# Mutating a nanobody against an Eggerthellaceae minor capsid protein

A glutamate on a helix of the Eggerthellaceae minor capsid protein sits at the heart of this binding site, surrounded by aromatic and arginine side chains of the starting nanobody. All structures here come from modelling, and every effect on binding is a prediction drawn from them, not a measurement.

Target sequence: MIPPIPISVRTSSIRVRKPVESDFGGEYGEPETIENVRFEGVSAMVRDEYRLVDGAKGLLWVDATSKGAFAIPEGSLVSVDGGEWLTAASVAPFKGFGTRIHHWEIQLS

Starting nanobody: DVQLQESGGGLVQAGGSLRLSCAASGSISSFIYMGWWRQAPGKEREFVARITSFGYTRLADSVKGRFTISIDSAENTLALQMNRLKPEDTAVYYCFALRNRRYWGQGTQVTVSS

Co-folded model of the target and the binder:
């Protein structure tokens, strides 16, 4: 069994608003909170190490054990620690043994 | 506090191989990801490779196909296998690891003679 990302490095919280269907598009649901996540802001080093998408503001790690965790849909709005609303531009799930998700890596833009 | 120590550098002829190792004082499984940067004289540091705790790797285009990055959990070490070395690979190679912050080793010299 692969252990969770250590809680000591998961020092952020996020608010997530999922896209919802609407007649005019661009509507989002009520904010939902996920705690105990890791946010790493963009820097020259991180950009090279992860080949970030154009316009990315950083990387977000959400562990399956993060409080309130769920599979964030691409296109969701995400606010890190009360900051500006960013878009979940890509969401990559990573599995442990079997079919269970271990964590997600999310580029925010 | 995390300490990183590189080893395996040296002088090698072009076309040769070297294997660098990076020993960590803490469990390697506790890092978010780790890897290697290098710096040639008079140049800025350049990304080489990184590996996540799940084994997912990324290598810089300049070394792709020649270098391989790996973790040995039993030895608690990070390794960089460097094959078909070129004079352009001459640099000080630095191990790094990301956990609560970014940690660096002190560097090991790799010199590739023509």
């Amino acid at each position: 069994m692969i252990p969770p990302i250590p809680i000591s490095v998961r020092t952020s919280s996020i608010r997530v608003r999922k896209p919802v269907e609407s007649d005019f598009g661009g509507e989002y649901g009520e904010p939902e909170t996920i705690e105990n996540v890791r946010f790493e802001g963009v820097s020259a080093m991180v950009r090279d190490e992860y080949r970030l998408v154009d316009g990315a503001k950083g990387l977000l790690w959400v562990d399956a054990t993060s409080k309130g965790a769920f599979a964030i849909p691409e296109g969701s709005l995400v606010s890190v620690d009360g900051g500006e609303w960013l878009t979940a531009a890509s969401v990559a799930p990573f599995k442990g043994f079997g079919t269970r998700i271990h964590h997600w890596e999310i580029q925010l833009s | 506090d995390v300490q990183l120590q590189e080893s395996g550098g040296g002088l090698v002829q072009a076309g040769g191989s070297l294997r660098l190792s990076c020993a960590a004082s803490g469990s390697i499984s506790s890092f978010i990801y780790m890897g290697w940067w290098r710096q040639a004289p008079g140049k800025e540091r350049e990304f080489v490779a990184r590996i996540t705790s799940f084994g997912y790797t990324r290598l810089a285009d300049s070394v792709k196909g020649r270098f391989t990055i790996s973790i040995d959990s039993a030895e608690n070490t990070l390794a960089l296998q460097m094959n078909r070395l070129k004079p352009e690979d001459t640099a000080v190679y630095y191990c790094f690891a990301l956990r609560n912050r970014r940690y660096w080793g002190q560097g090991t010299q790799v010199t590739v003679s023509s």

Residues are numbered sequentially along each chain, not by an antibody scheme. Each round mutates the baseline, the best nanobody so far.

At the start, target Glu49 forms hydrogen bonds with the binder's Tyr33 and Trp37 and a salt bridge with its Arg102. Binder framework residues Trp37, Phe47 and Trp104 cover the surrounding helix, while CDR2 reaches toward target Ile2 and Phe94.

## Round 1: I32Q, Y33F, R58S

I32Q and Y33F in CDR1, with R58S in CDR2, sharply reduce predicted binding. In the baseline, Ile32 rests against target Val9, Arg38 and Trp61, Tyr33 bonds to Glu49, and Arg58 bonds to the backbone of target Asp48. The variant has no reliable pose. Losing the tyrosine hydroxyl, a nonpolar contact or the arginine's reach could each contribute.

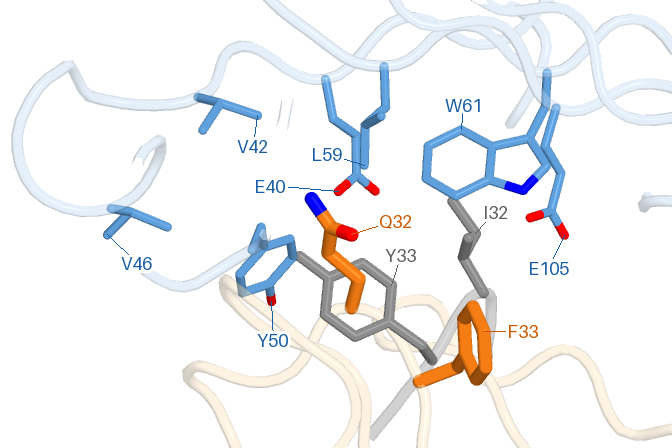
Y33F and I32Q, with old side chains in gray and new ones in orange, near target Glu40, Tyr50, Trp61 and Glu105 in blue. Throughout, dashed lines are the polar contacts of just the one model drawn; the text follows the consensus of the predictions, so the two can differ.

## Round 2: Y33L, Y56F

Pairing Y33L with Y56F in CDR2 gives much lower predicted affinity, and the model cannot place the nanobody with confidence. Leucine lacks both the ring that meets target Tyr50 and Trp61 and the hydroxyl that reaches Glu49. That seems a larger loss than at position 56, which keeps a ring for target Phe94, but the effects are not separated.

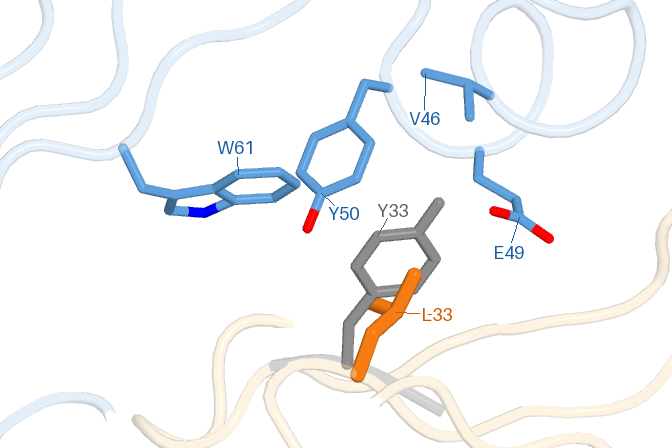
Y33L beside target Val46, Glu49, Tyr50 and Trp61.

## Round 3: Y33A, F54Y

The variant with Y33A and the CDR2 mutation F54Y underperforms badly in silico. Alanine removes nearly all of the side chain at position 33, while F54Y adds a hydroxyl to a ring that lies against target Ile2, His102 and His103. No dependable pose emerges, so an unfilled space beside target Tyr50 and Trp61 is only a plausible cause.

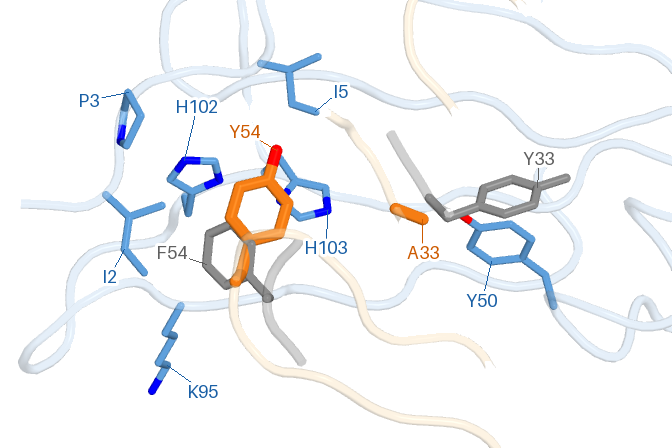
F54Y and Y33A with target Ile2, Tyr50, His102 and His103.

## Round 4: T52R, L98D

T52R in CDR2 and L98D in CDR3 are predicted to destabilize the complex severely. In the baseline, Thr52 only grazes target Tyr50, and Leu98 lies against target Glu40. Aspartate could repel that glutamate, and arginine may be too bulky at position 52, although the variant's placement is too uncertain to confirm either idea.

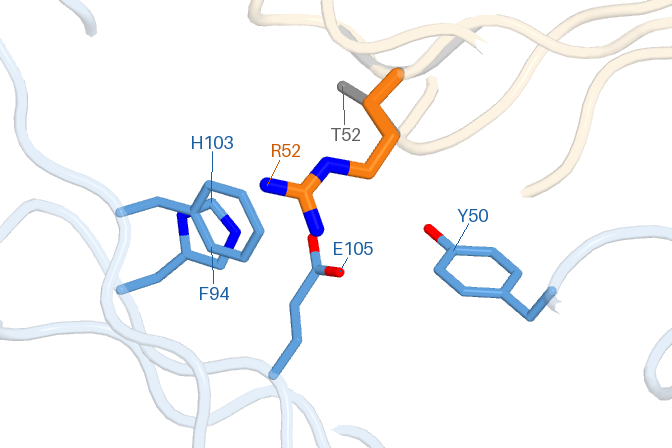
T52R, overlaid on the baseline pose, with target Tyr50, Phe94, His103 and Glu105.

## Round 5: Y33S, F54S, N100A

With Y33S, F54S and the CDR3 mutation N100A, predicted binding is reduced. Ser33 makes a hydrogen bond to target Tyr50 but gives up the tyrosine's contacts with Glu49 and Trp61. Ser54 only skims the surface that phenylalanine covered.

Ala100 gains a backbone hydrogen bond to target Arg38, and binder Arg102 gains a salt bridge to target Glu40. These additions apparently fail to offset the lost aromatic packing, and the starting design remains the baseline.

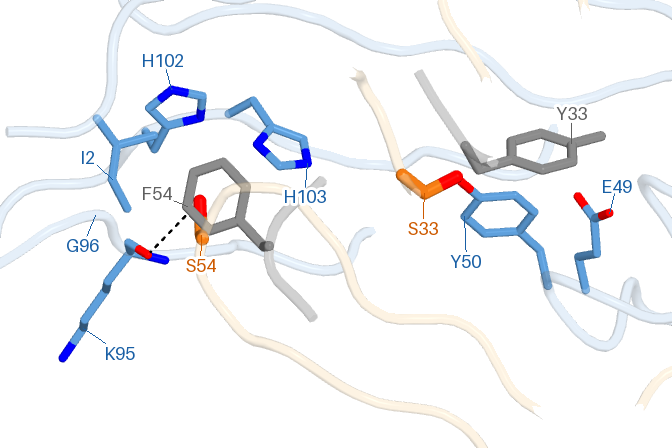
F54S and Y33S with target Ile2, Glu49, Tyr50, His102 and His103.

## Round 6: S53G, F54Y, N100G

S53G and F54Y in CDR2, with N100G in CDR3, improve predicted binding, and all are carried forward. The pose shifts. Tyr54 keeps target Ile2 but trades the histidines for Phe94, Gly96 and Phe97. Binder Ile32 moves from target Val9 and Trp61 to Ile5, Phe94 and His102, and Tyr33 loses its hydrogen bond to Glu49.

Gly100 bonds through its backbone to target Arg38, which asparagine only brushed, while position 53 still has no steady contact. The glycines may let the loops settle differently, but no single mutation can take the credit.

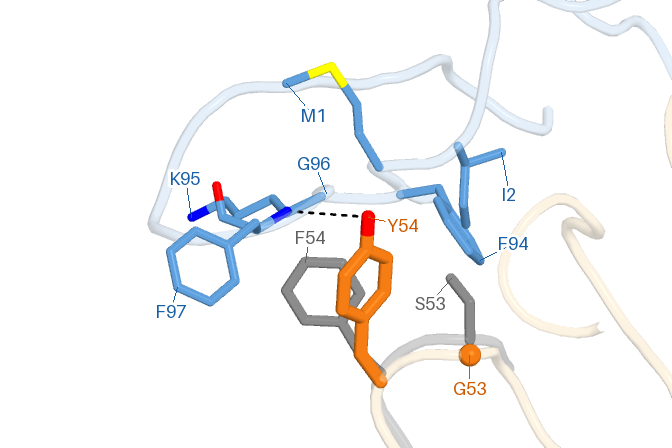
F54Y and S53G, with the old binder overlaid on the new pose, near target Ile2, Phe94, Gly96 and Phe97.

## Round 7: Y54W, F96R, R99L

Y54W, with F96R and R99L in CDR3, is predicted to diminish binding greatly. In the baseline, binder Phe96 contacts target Glu49 and Arg99 contacts target Pro3. An arginine at position 96 could in principle pair with the glutamate, but no trustworthy pose supports that. Losing the ring there, or crowding the target's Phe94 region with tryptophan, may be responsible.

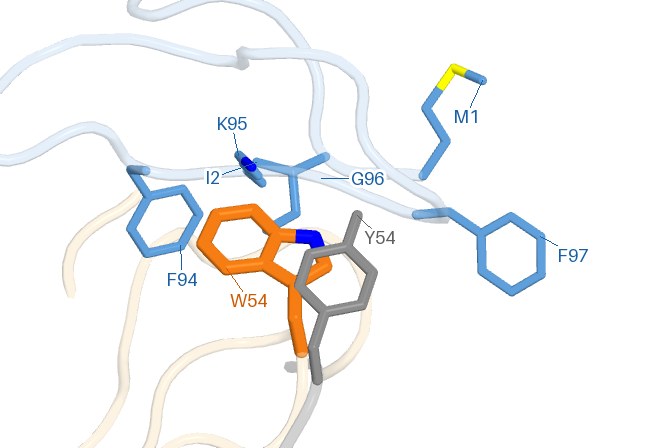
Y54W, overlaid on the baseline pose, with target Ile2, Phe94, Gly96 and Phe97.

## Round 8: S29F, Y54F, R58K

Predicted affinity is far lower with S29F, Y54F and R58K, and the binding geometry is unresolved. Ser29 in CDR1 lies at the rim near target Met1 and Ile2, where a large ring may fit poorly. Lysine keeps the charge of Arg58 but may not reproduce its hydrogen bond to the Glu49 backbone. The effect of removing the Tyr54 hydroxyl cannot be separated here.

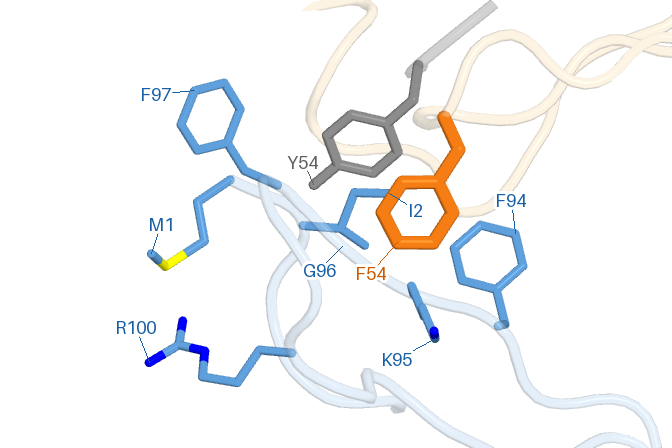
Y54F, overlaid on the baseline pose, with target Ile2, Phe94, Lys95 and Phe97.

## Round 9: F96Y, R99L

F96Y and R99L are predicted to stabilize the complex, and both enter the baseline. Tyr96 keeps the ring contact with target Glu49 and adds a hydrogen bond to it. Leu99 lies against target Pro3, as arginine did, and also reaches Pro6. A hydroxyl suits a carboxylate and a nonpolar chain suits prolines, so either mutation could help, even though binder Arg50 loses its packing against Glu49.

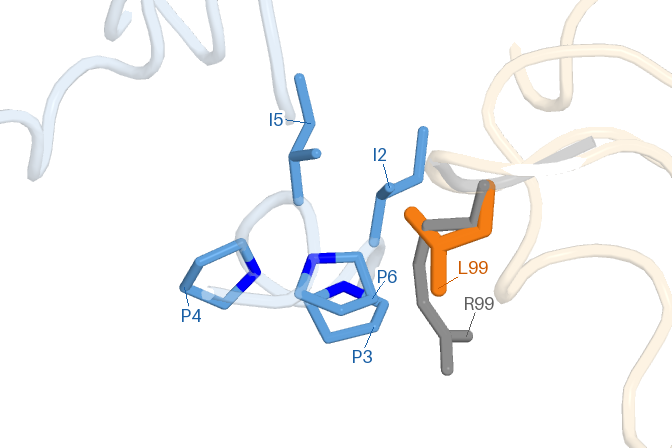
R99L beside target Ile2, Pro3, Pro4, Ile5 and Pro6.

## Round 10: S29D, S30G, Y96F

S29D and S30G in CDR1, with the reversion Y96F, strongly reduce predicted binding and leave no convincing pose. Phenylalanine cannot make the hydrogen bond from position 96 to target Glu49. The serines make only faint contact with the target's N-terminus, so any cost of replacing them may come from added charge or loop flexibility.

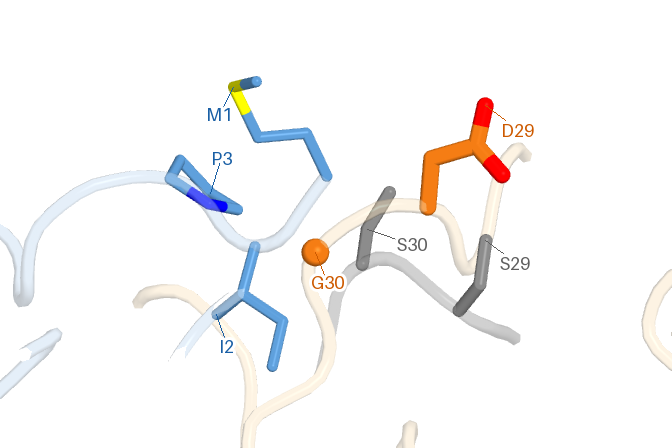
S30G and S29D, overlaid on the baseline pose, with target Met1, Ile2 and Pro3.

## Round 11: S30W, Y33K, R58Y

The combination of S30W, Y33K and R58Y underperforms by a wide margin in silico. Baseline Tyr33 now sits against target Tyr50 and Phe94 and bonds to Glu105. Lysine could complement that acid but offers no ring. R58Y removes the side chain that bonds to the target backbone at Asp48 and Glu49, and S30W adds bulk at the rim. Without a reliable pose, all remain possible causes.

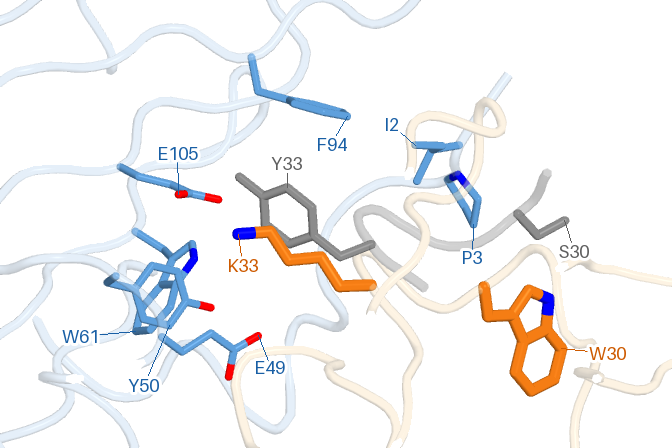
Y33K and S30W with target Ile2, Pro3, Tyr50, Phe94 and Glu105.

## Round 12: T52S, L98F, L99R

T52S, L98F and L99R are predicted to boost binding, and this variant becomes the baseline. Ser52 retains threonine's contact with target Phe94. Phe98 takes leucine's place against target Trp61, where a broader aromatic face may fit better.

Binder Arg50 regains its packing against Glu49, and Tyr54 reaches target Lys95. However, Arg99 only brushes the prolines, and hydrogen bonds to target Arg38 and the Phe97 backbone are lost. The contacts therefore explain the gain only in part.

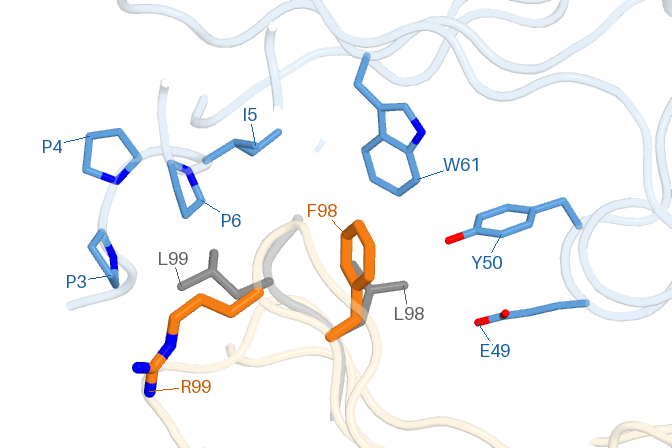
L99R and L98F with target Pro3, Pro6, Tyr50 and Trp61.

## Round 13: F31L, Y54F

F31L in CDR1 and Y54F leave predicted binding essentially unchanged, and neither is kept. Position 31 makes only glancing contact with target Ile2 in both versions. Phe54 covers target Ile2, Phe94, Lys95 and Gly96 just as tyrosine does, suggesting that the ring matters more than the hydroxyl in this pose.

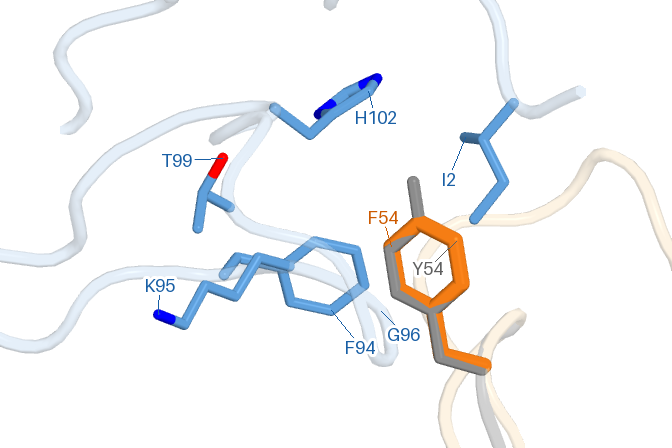
Y54F with target Ile2, Phe94, Lys95 and Gly96.

## Round 14: S30P, Y96I, R99V

S30P, Y96I and R99V lower predicted affinity steeply, with no well-defined complex. Ser30 and Arg99 are peripheral in the baseline, whereas Tyr96 gives target Glu49 both a ring and a hydrogen bond. Isoleucine supplies neither, making it a likely contributor, though proline could also distort CDR1.

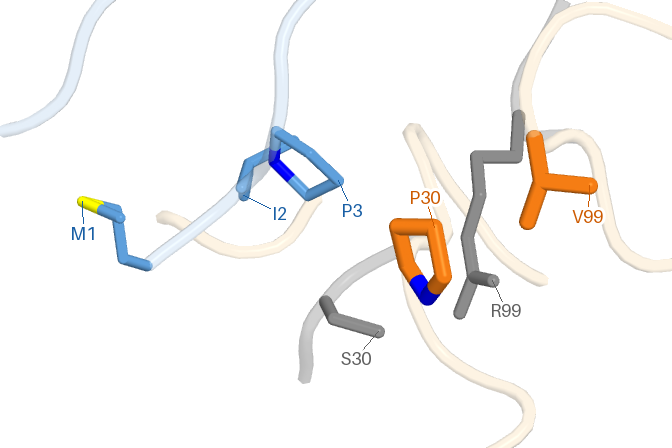
S30P and R99V, overlaid on the baseline pose, with target Met1, Ile2 and Pro3.

## Round 15: S29R, R50Y, S52T

Together, S29R, R50Y and S52T are predicted to destabilize the complex greatly. Arg50 in CDR2 contacts target Tyr50 and forms a salt bridge with Glu49, which neutral tyrosine cannot replace. Thr52 is tolerated in earlier baselines, so suspicion falls on the lost bridge or the new arginine at the rim, though the pose is too uncertain to decide.

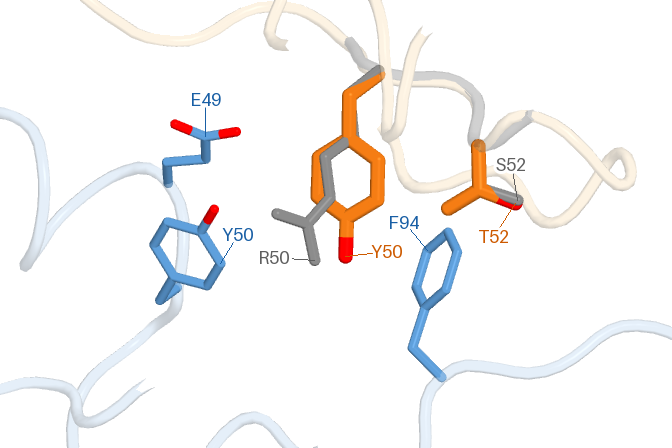
R50Y and S52T, overlaid on the baseline pose, with target Glu49, Tyr50 and Phe94.

## Round 16: Y33D, Y54H, Y56H

Predicted binding is heavily reduced by Y33D, Y54H and Y56H, and no credible pose results. Aspartate removes the ring that lies among target Tyr50, Trp61 and Phe94, and would put a negative charge near Glu105. Histidine offers less nonpolar surface at position 54. Tyr56 has only light contact with the target loop from Lys95 to Phe97, so its part is less clear.

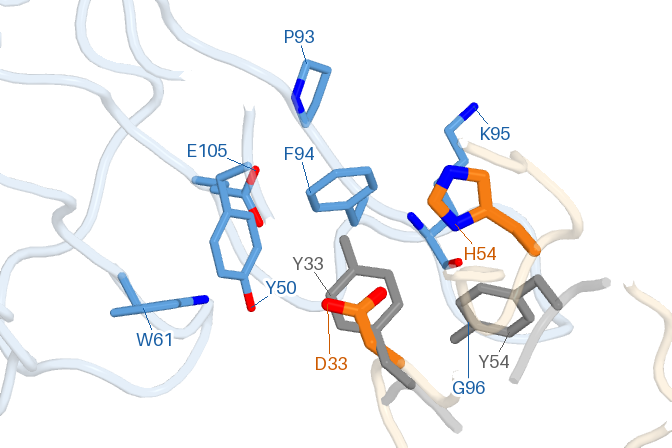
Y54H and Y33D with target Tyr50, Trp61, Phe94, Lys95 and Glu105.

## The resulting design

The best design is the one from round 12. It carries T52S, S53G, F54Y, F96Y, L98F and N100G, with position 99 back to arginine. Its interface is confidently modelled, and it far outperforms the starting nanobody in silico.

Final nanobody: DVQLQESGGGLVQAGGSLRLSCAASGSISSFIYMGWWRQAPGKEREFVARISGYGYTRLADSVKGRFTISIDSAENTLALQMNRLKPEDTAVYYCYAFRGRRYWGQGTQVTVSS

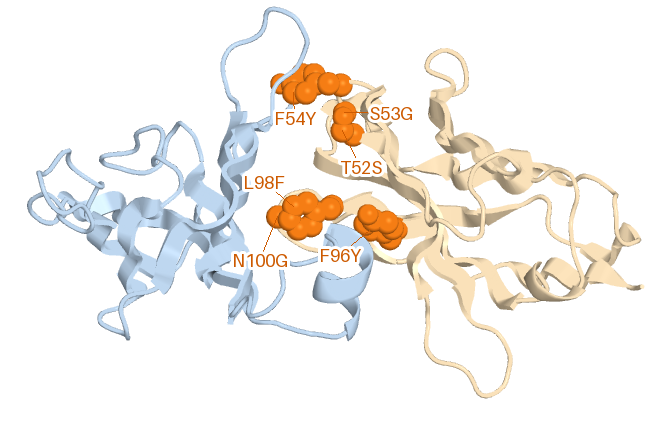
The whole final complex, with the target in pale blue, the binder in pale orange and side chains that differ from the start as orange spheres.

## What this target wants from a binder

The predictions favor surrounding target Glu49 with rings and polar partners: a tyrosine at binder position 96 for a hydrogen bond, an arginine at 50 for a salt bridge, and framework Trp37, Phe47 and Trp104 along the helix. Nearby, binder Arg58 bonds to the target backbone, Asp61 pairs with target Arg51, and Arg102 pairs with target Glu40.

They also favor aromatic cover for the target's Tyr50, Trp61 and Phe94. Binder Tyr33 spans this patch and bonds to target Glu105, position 54 accepts tyrosine or phenylalanine, and Phe98 meets Trp61. Ile32 adds nonpolar contact beside Phe94. Small residues at 52, 53 and 100 accompany the predicted gains.

Because every round combines mutations, the preferences at single positions are inferences. With that limit, the predictions argue against replacing Tyr33, Arg50 or Arg58, removing the ring at 54 or 96, or placing an acid near the target's glutamates.